# Side-chain changes in a minibinder against a ribonuclease P protein

The target is the protein component of ribonuclease P from Myxococcia, part of the enzyme that trims the 5′ ends of precursor tRNAs.

Target sequence: MAAQDSGRRVHTPHFVLVVARGPDEAAPARLGVTVTRKVGSAVLRNRVKRLVREAFRLDRELFGPGIDVVVIAKDGAPTLALSDVQAEWAAVRGLIQRRRREALTAARAVQKEQGP

The site is a β-sheet face, bordered by a loop near the N-terminus and the start of a helix. The binder, a helical protein of 94 residues, meets it mainly with its first two helices.

Starting design: SEEEEAAEEARNLAYGYLIALHLKAQELEGEPEVQRELEDVKDVMAEKIIKAEDNEEALKEIVRIGRSLLSAVKNGEPFDAEEYKKRLEEALEQ

Predicted starting complex, target first:
């Protein structure tokens, strides 16, 4: 789609990680956090946002440069410790990197079709 | 199957608009009321994409809603956040 890049997803028990091409392939990955209403109260949702931001900061290498990542938190996420989040994401490291490559490759193909 | 592929394509595009809206919300630090309203709509949109599962028609409607909202934000046009949230709720009633 020339107007908007697709978001490609990775599922874990408590999250959906959505990956799309960012504006600068050399820049570090950028994080967004979205928490569904099923997670609970505002206090619980804010706790999950803090957990996700901290896990992302500590494990930036999982995502690699050039992408935007939105983490959608699902039911049960507020009960996790930081190490639980880190473990969930580490378990899908390979798939995250595949989604990154797909996002960057698809965008390059679209750019070539549109010309110089 | 073709039906599964079409729903998946719509879903991927809906998530693409979700990311774009999130990034636009980050650019609105100077307009905190608009930023908050956009964040509210974006959070509802994320919920509805998940709830839609393989419902291609719902996903296509969510894409149309996301595209409309992104256009308004990019052009600096005011938007009615409650109306967008209502449209997102209705997209799953099909």
């Amino acid at each position: 789609m020339a107007a908007q890049d697709s978001g490609r997803r990775v599922h874990t028990p408590h999250f959906v990680l959505v990956v799309a091409r960012g504006p600068d392939e050399a820049a570090p990955a950028r994080l967004g956090v979205t928490v569904t209403r099923k997670v609970g109260s505002a206090v619980l949702r804010n706790r999950v946002k803090r957990l996700v931001r901290e896990a992302f900061r500590l494990d930036r290498e999982l995502f690699g440069p050039g992408i935007d990542v939105v983490v959608i938190a699902k039911d049960g996420a507020p009960t996790l410790a930081l190490s639980d989040v880190q473990a969930e994401w580490a378990a899908v490291r390979g798939l995250i990197q595949r989604r990154r490559r797909e996002a960057l490759t698809a965008a390059r193909a679209v750019q070539k079709e549109q010309g110089p | 199957s073709e039906e599964e592929e079409a729903a998946e394509e719509a879903r991927n595009l809906a998530y693409g608009y979700l990311i774009a809206l999130h990034l636009k919300a980050q650019e609105l630090e100077g307009e905190p009321e608009v930023q908050r309203e956009l964040e509210d709509v974006k959070d509802v949109m994320a919920e509805k994409i998940i709830k839609a599962e393989d419902n291609e028609e719902a996903l296509k409607e969510i894409v149309r809603i996301g595209r409309s909202l992104l256009s308004a934000v990019k052009n600096g046009e005011p938007f009615d956040a409650e109306e967008y949230k209502k449209r997102l709720e209705e997209a799953l009633e099909q």

All structures and effects described here come from computational prediction, and none has been confirmed by experiment. Each variant is built on the running best, initially the starting design, and compared with it. All changes are in the binder.

## I19D

Binder I19, in helix 1, rests against target V18, A20 and V70. Per the model, I19D probably lowers affinity sharply, and it is dropped. The variant has no reliable predicted pose. A likely reason is that aspartate must shed water to enter this nonpolar patch, which offers no compensating charge.

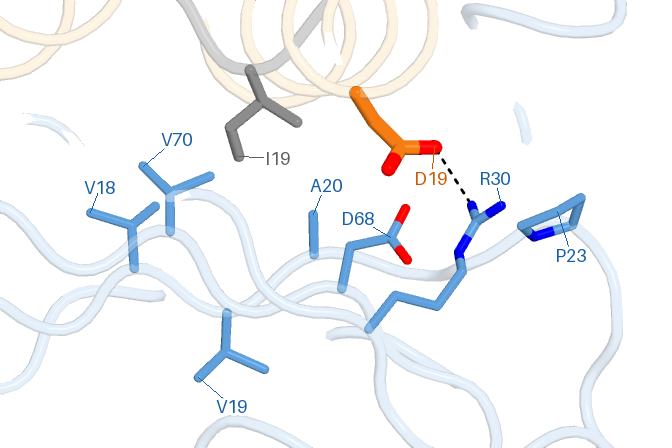
I19D near target V18, A20 and V70, with the old side chain in gray, the new one in orange and target residues in blue. Throughout, dashed lines are the polar contacts of just the one model drawn; only those that persist from model to model count as bonds in the text.

## Y15H, L23E and D43N

In helix 1, binder Y15 touches target G7, R9, V18 and I72, and binder L23 touches target R30 and D68. Binder D43, in helix 2, meets target T34. Together the changes are predicted to be strongly destabilizing for binding, and none is kept. The model cannot place the binder with confidence. A smaller ring at 15 or an acid beside target D68 could be responsible, but the effects cannot be separated.

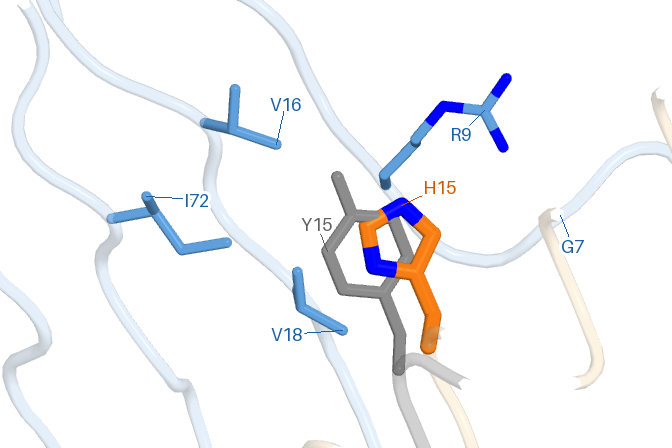
Y15H with target G7, R9, V16, V18 and I72.

## A46K

Binder A46, in helix 2, sits against target I72. Between A46K and the running best, the predicted advantage goes to the running best by a wide margin. No dependable pose emerges. The helix probably lies too close to the sheet here to admit a long, charged side chain.

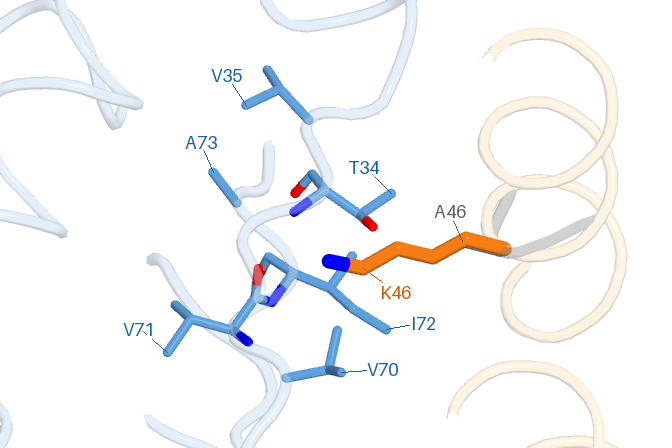
A46K laid onto the earlier design's pose, near target T34, V70 and I72.

## A20V

Binder A20, in helix 1, only grazes target Q4. The computed effect of A20V is about neutral for binding, so alanine stays. Valine makes fuller contact with target Q4, but added packing against this polar loop residue seems to be worth little.

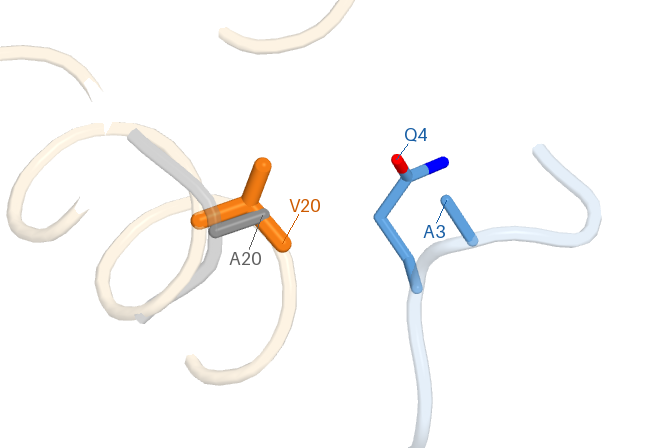
A20V beside target A3 and Q4.

## E8F

Binder E8, early in helix 1, forms a salt bridge with target R9. The model suggests that E8F weakens binding, and it is set aside. The variant's pose is uncertain. Losing the charge pair may matter in this design, as may placing a hydrophobic ring at a polar edge.

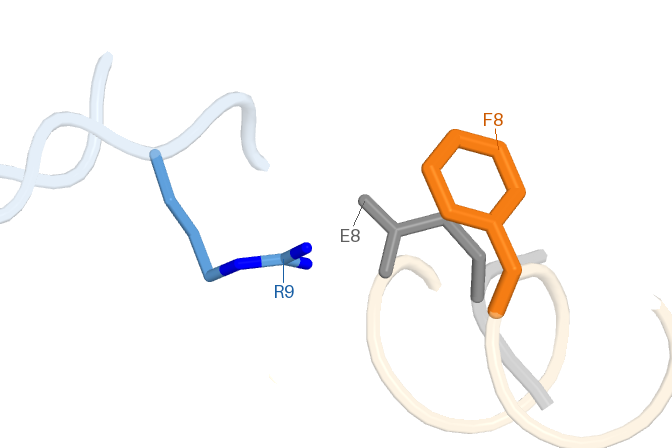
E8F next to target R9.

## I19V, K42H and D43M

Binder I19 covers target V18, A20 and V70. In helix 2, binder K42 hydrogen-bonds to target T34, which binder D43 also touches. The predicted verdict on the three changes is strongly stabilizing for binding, and this variant becomes the running best.

Binder V19 keeps the same three partners with a smaller side chain. Binder H42 retains the hydrogen bond and also packs against target T34, while binder M43 reaches target T36 and R37. Elsewhere, binder N12 and L13 gain contacts with the target's N-terminal region, and binder Y15 leaves target I72. A closer fit of helix 2 is a plausible explanation, but no single change can be credited.

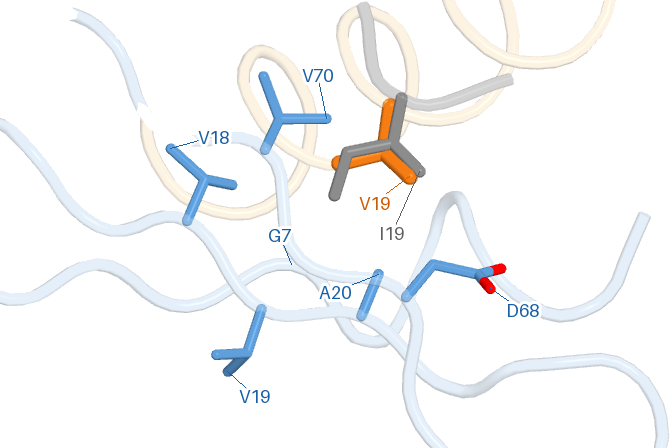
I19V with target V18, A20 and V70.

## Y15K

Binder Y15 now lies across target R9, V16 and V18. Per the model, Y15K probably causes a large loss of affinity, and tyrosine is retained. No trustworthy pose is found. Lysine lacks a broad face to cover the valines and brings positive charge toward target R9. The earlier variant containing Y15H is also consistent with a need for a large aromatic ring.

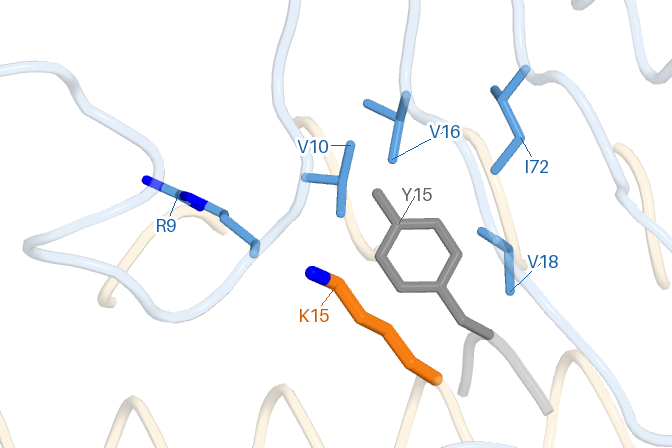
Y15K near target R9, V16 and V18.

## G16D

Binder G16, in helix 1, makes only slight contact with target Q4 and G7. G16D is predicted to be strongly destabilizing for binding and is not kept.

The aspartate forms a salt bridge with target R8 and touches target V110, while binder E8 and N12 gain hydrogen bonds. However, binder L13, Y17 and V19 lose contact with target D5, Q4 and V18, respectively. A side chain here seems to disturb the fit of helix 1 by more than the new polar bonds repay.

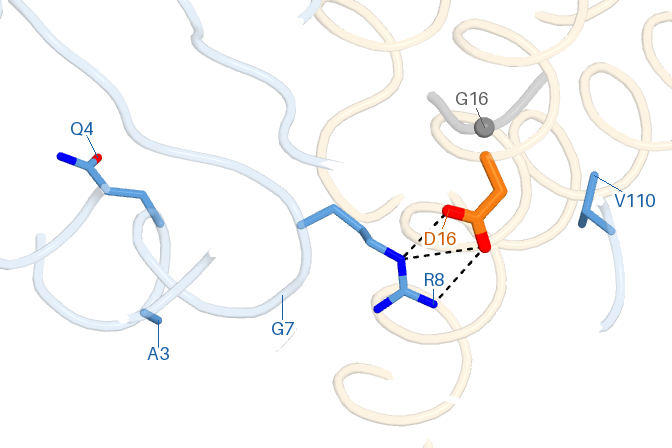
G16D among target Q4, G7, R8 and V110.

## M43F

Binder M43 lies along target T36 and R37. Against M43F, the running best has a large predicted advantage, so methionine stays. Phenylalanine touches target T34 instead, and binder K51 comes close to the like charge of target K38. The rigid ring probably cannot follow the path that flexible methionine takes.

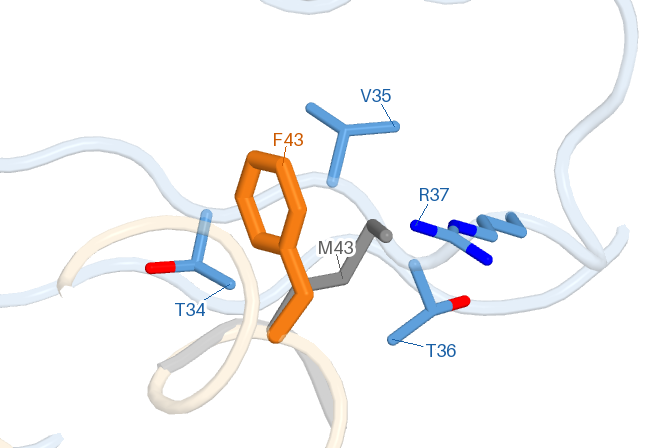
M43F with target T34, T36 and R37.

## L13E

Binder L13, in helix 1, touches target Q4 and D5. The computed effect of L13E is favorable for binding, and it joins the running best.

The glutamate has no consistent target contact. Binder N12 trades its packing against target G7 and R8 for a backbone-to-backbone hydrogen bond with G7, which binder Y15 now also touches. The salt bridge between binder E8 and target R9 is lost, so that pair appears dispensable here. The benefit may be indirect, with the loop settling differently once the leucine is gone.

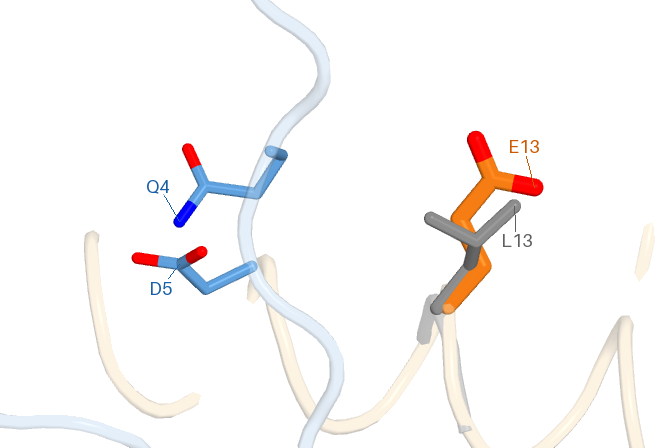
L13E near target Q4 and D5.

## I50M

Binder I50, in helix 2, contacts target V16 and I72. Per the model, I50M probably leaves affinity about the same, and it is not adopted. Methionine keeps target I72 and exchanges V16 for K74. The salt bridge from binder E8 returns, and binder V19 and H22 gain contacts, without net benefit. Either nonpolar side chain seems adequate here.

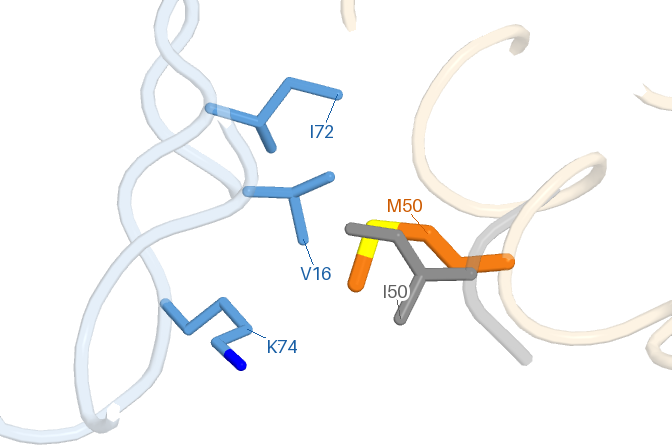
I50M with target V16, I72 and K74.

## E47D

Binder E47, in helix 2, touches target T36 and engages target R37 through a salt bridge and a hydrogen bond to its backbone. The predicted verdict on E47D is roughly neutral, and glutamate stays. The shorter aspartate hardly reaches either residue, while binder L18 gains contact with target I72. The lost bonds may be worth little because water competes for them.

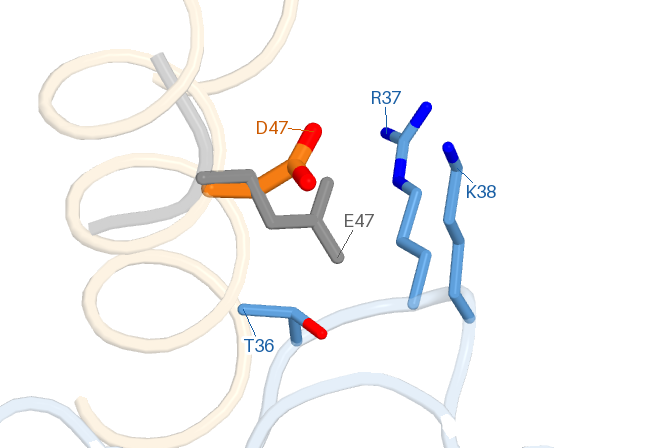
E47D beside target T36, R37 and K38.

## L23F

Binder L23 touches only target D68 at this stage. Between L23F and the running best, the predicted advantage goes to the variant, which is carried forward. Phenylalanine keeps that contact and adds target R30 and L31. Its larger, flat ring probably covers more of the sheet and may interact favorably with the arginine.

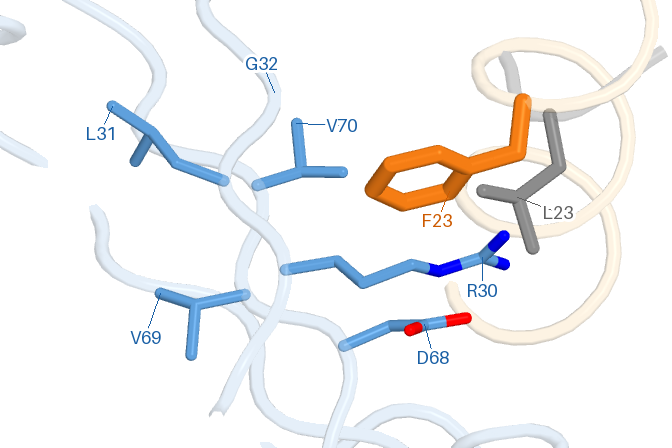
L23F with target R30, L31 and D68.

## K48M

Binder K48, in helix 2, has no persistent contact with the target. The computed effect of K48M is about neutral, and lysine remains. Methionine likewise finds no partner, which probably explains why removing the charge matters so little.

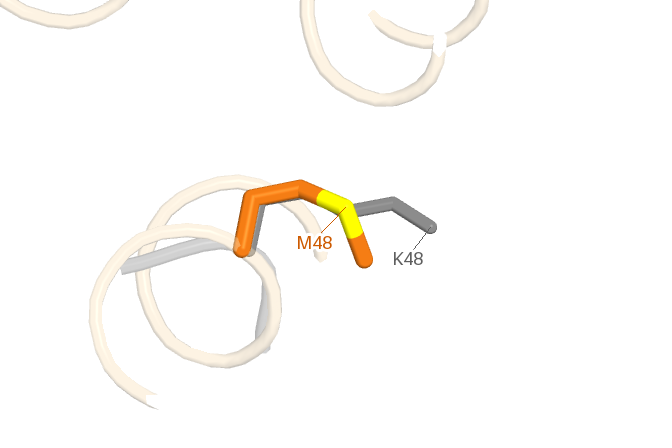
K48M, with no target residue close enough to be drawn.

## R11D, F23L and A46T

Binder R11, in helix 1, rests against target R9 despite their like charges. Binder F23 covers target R30, L31 and D68, and binder A46 meets target I72. Per the model, the three changes together probably lower affinity greatly, and all are discarded.

Binder D11 forms a salt bridge with target R9, but binder L23 gives up target L31. Binder T46 touches target T34 as well as I72, and binder I50 loses both target V16 and I72. Reversing L23F likely costs something, and threonine may push helix 2 off the sheet, in keeping with A46K. The share of each change is unresolved.

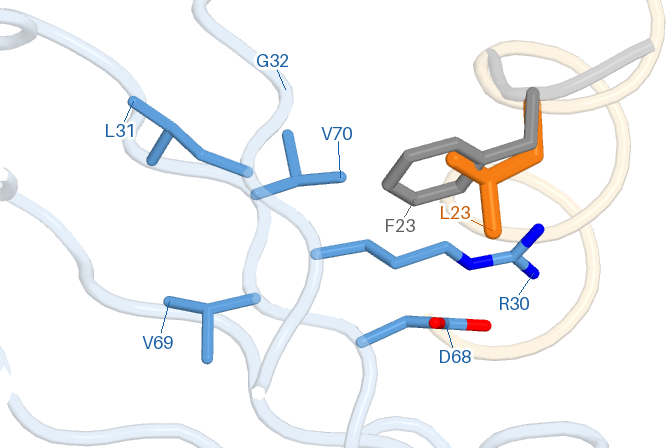
F23L near target R30, L31 and D68.

## E93N

Binder E93, at the end of helix 4, makes no lasting target contact. E93N is predicted to be roughly neutral for binding and is not retained. Asparagine also stays clear of the target, as expected for a position outside the interface.

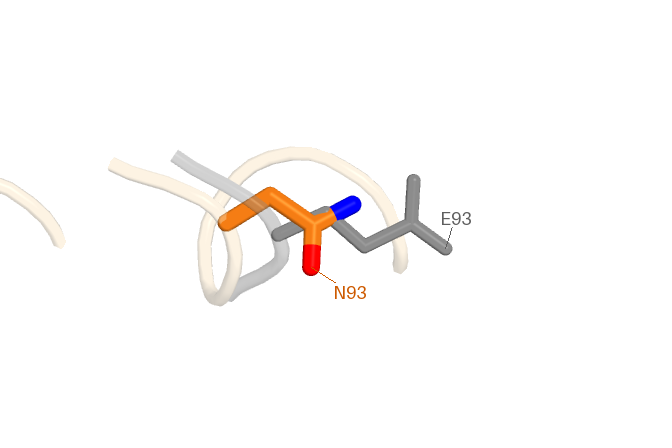
E93N, with no target residue near enough to be shown.

## The final design

The overall best carries L13E, I19V, L23F, K42H and D43M. Its interface is modelled with confidence, and its predicted binding is far better than that of the starting design.

Final sequence: SEEEEAAEEARNEAYGYLVALHFKAQELEGEPEVQRELEDVHMVMAEKIIKAEDNEEALKEIVRIGRSLLSAVKNGEPFDAEEYKKRLEEALEQ

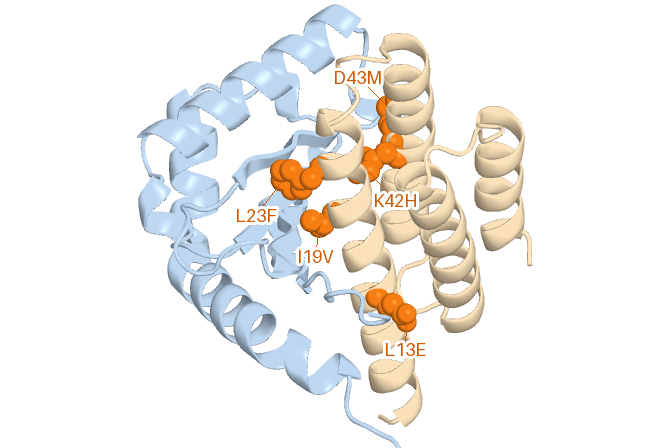
The final complex, with the target in pale blue, the binder in pale orange and side chains that differ from the start as orange spheres.

## What the target wants from a binder

The predictions favor close, mostly nonpolar coverage of the sheet. On binder helix 1, this means tyrosine at 15 over target R9 and V18, valine or isoleucine at 19 over target V18, A20 and V70, and phenylalanine at 23 against target R30, L31 and D68. Beside the target's N-terminal loop, they favor glycine at binder position 16 and glutamate over leucine at 13.

On binder helix 2, the predictions favor alanine at 46 and accept isoleucine or methionine at 50, both positions facing target I72. Flexible methionine at 43 suits target T36 and R37. Histidine at 42 meets target T34, although its own contribution is not isolated.

The changes to avoid, by these predictions, are charged side chains at binder positions 15, 19 and 46, aspartate at 16, and phenylalanine at 8 or 43. Salt bridges are a poor guide to predicted affinity on this surface: those from binder E8 and E47 can be lost without a net penalty, and new ones do not rescue variants that lose packing against the sheet.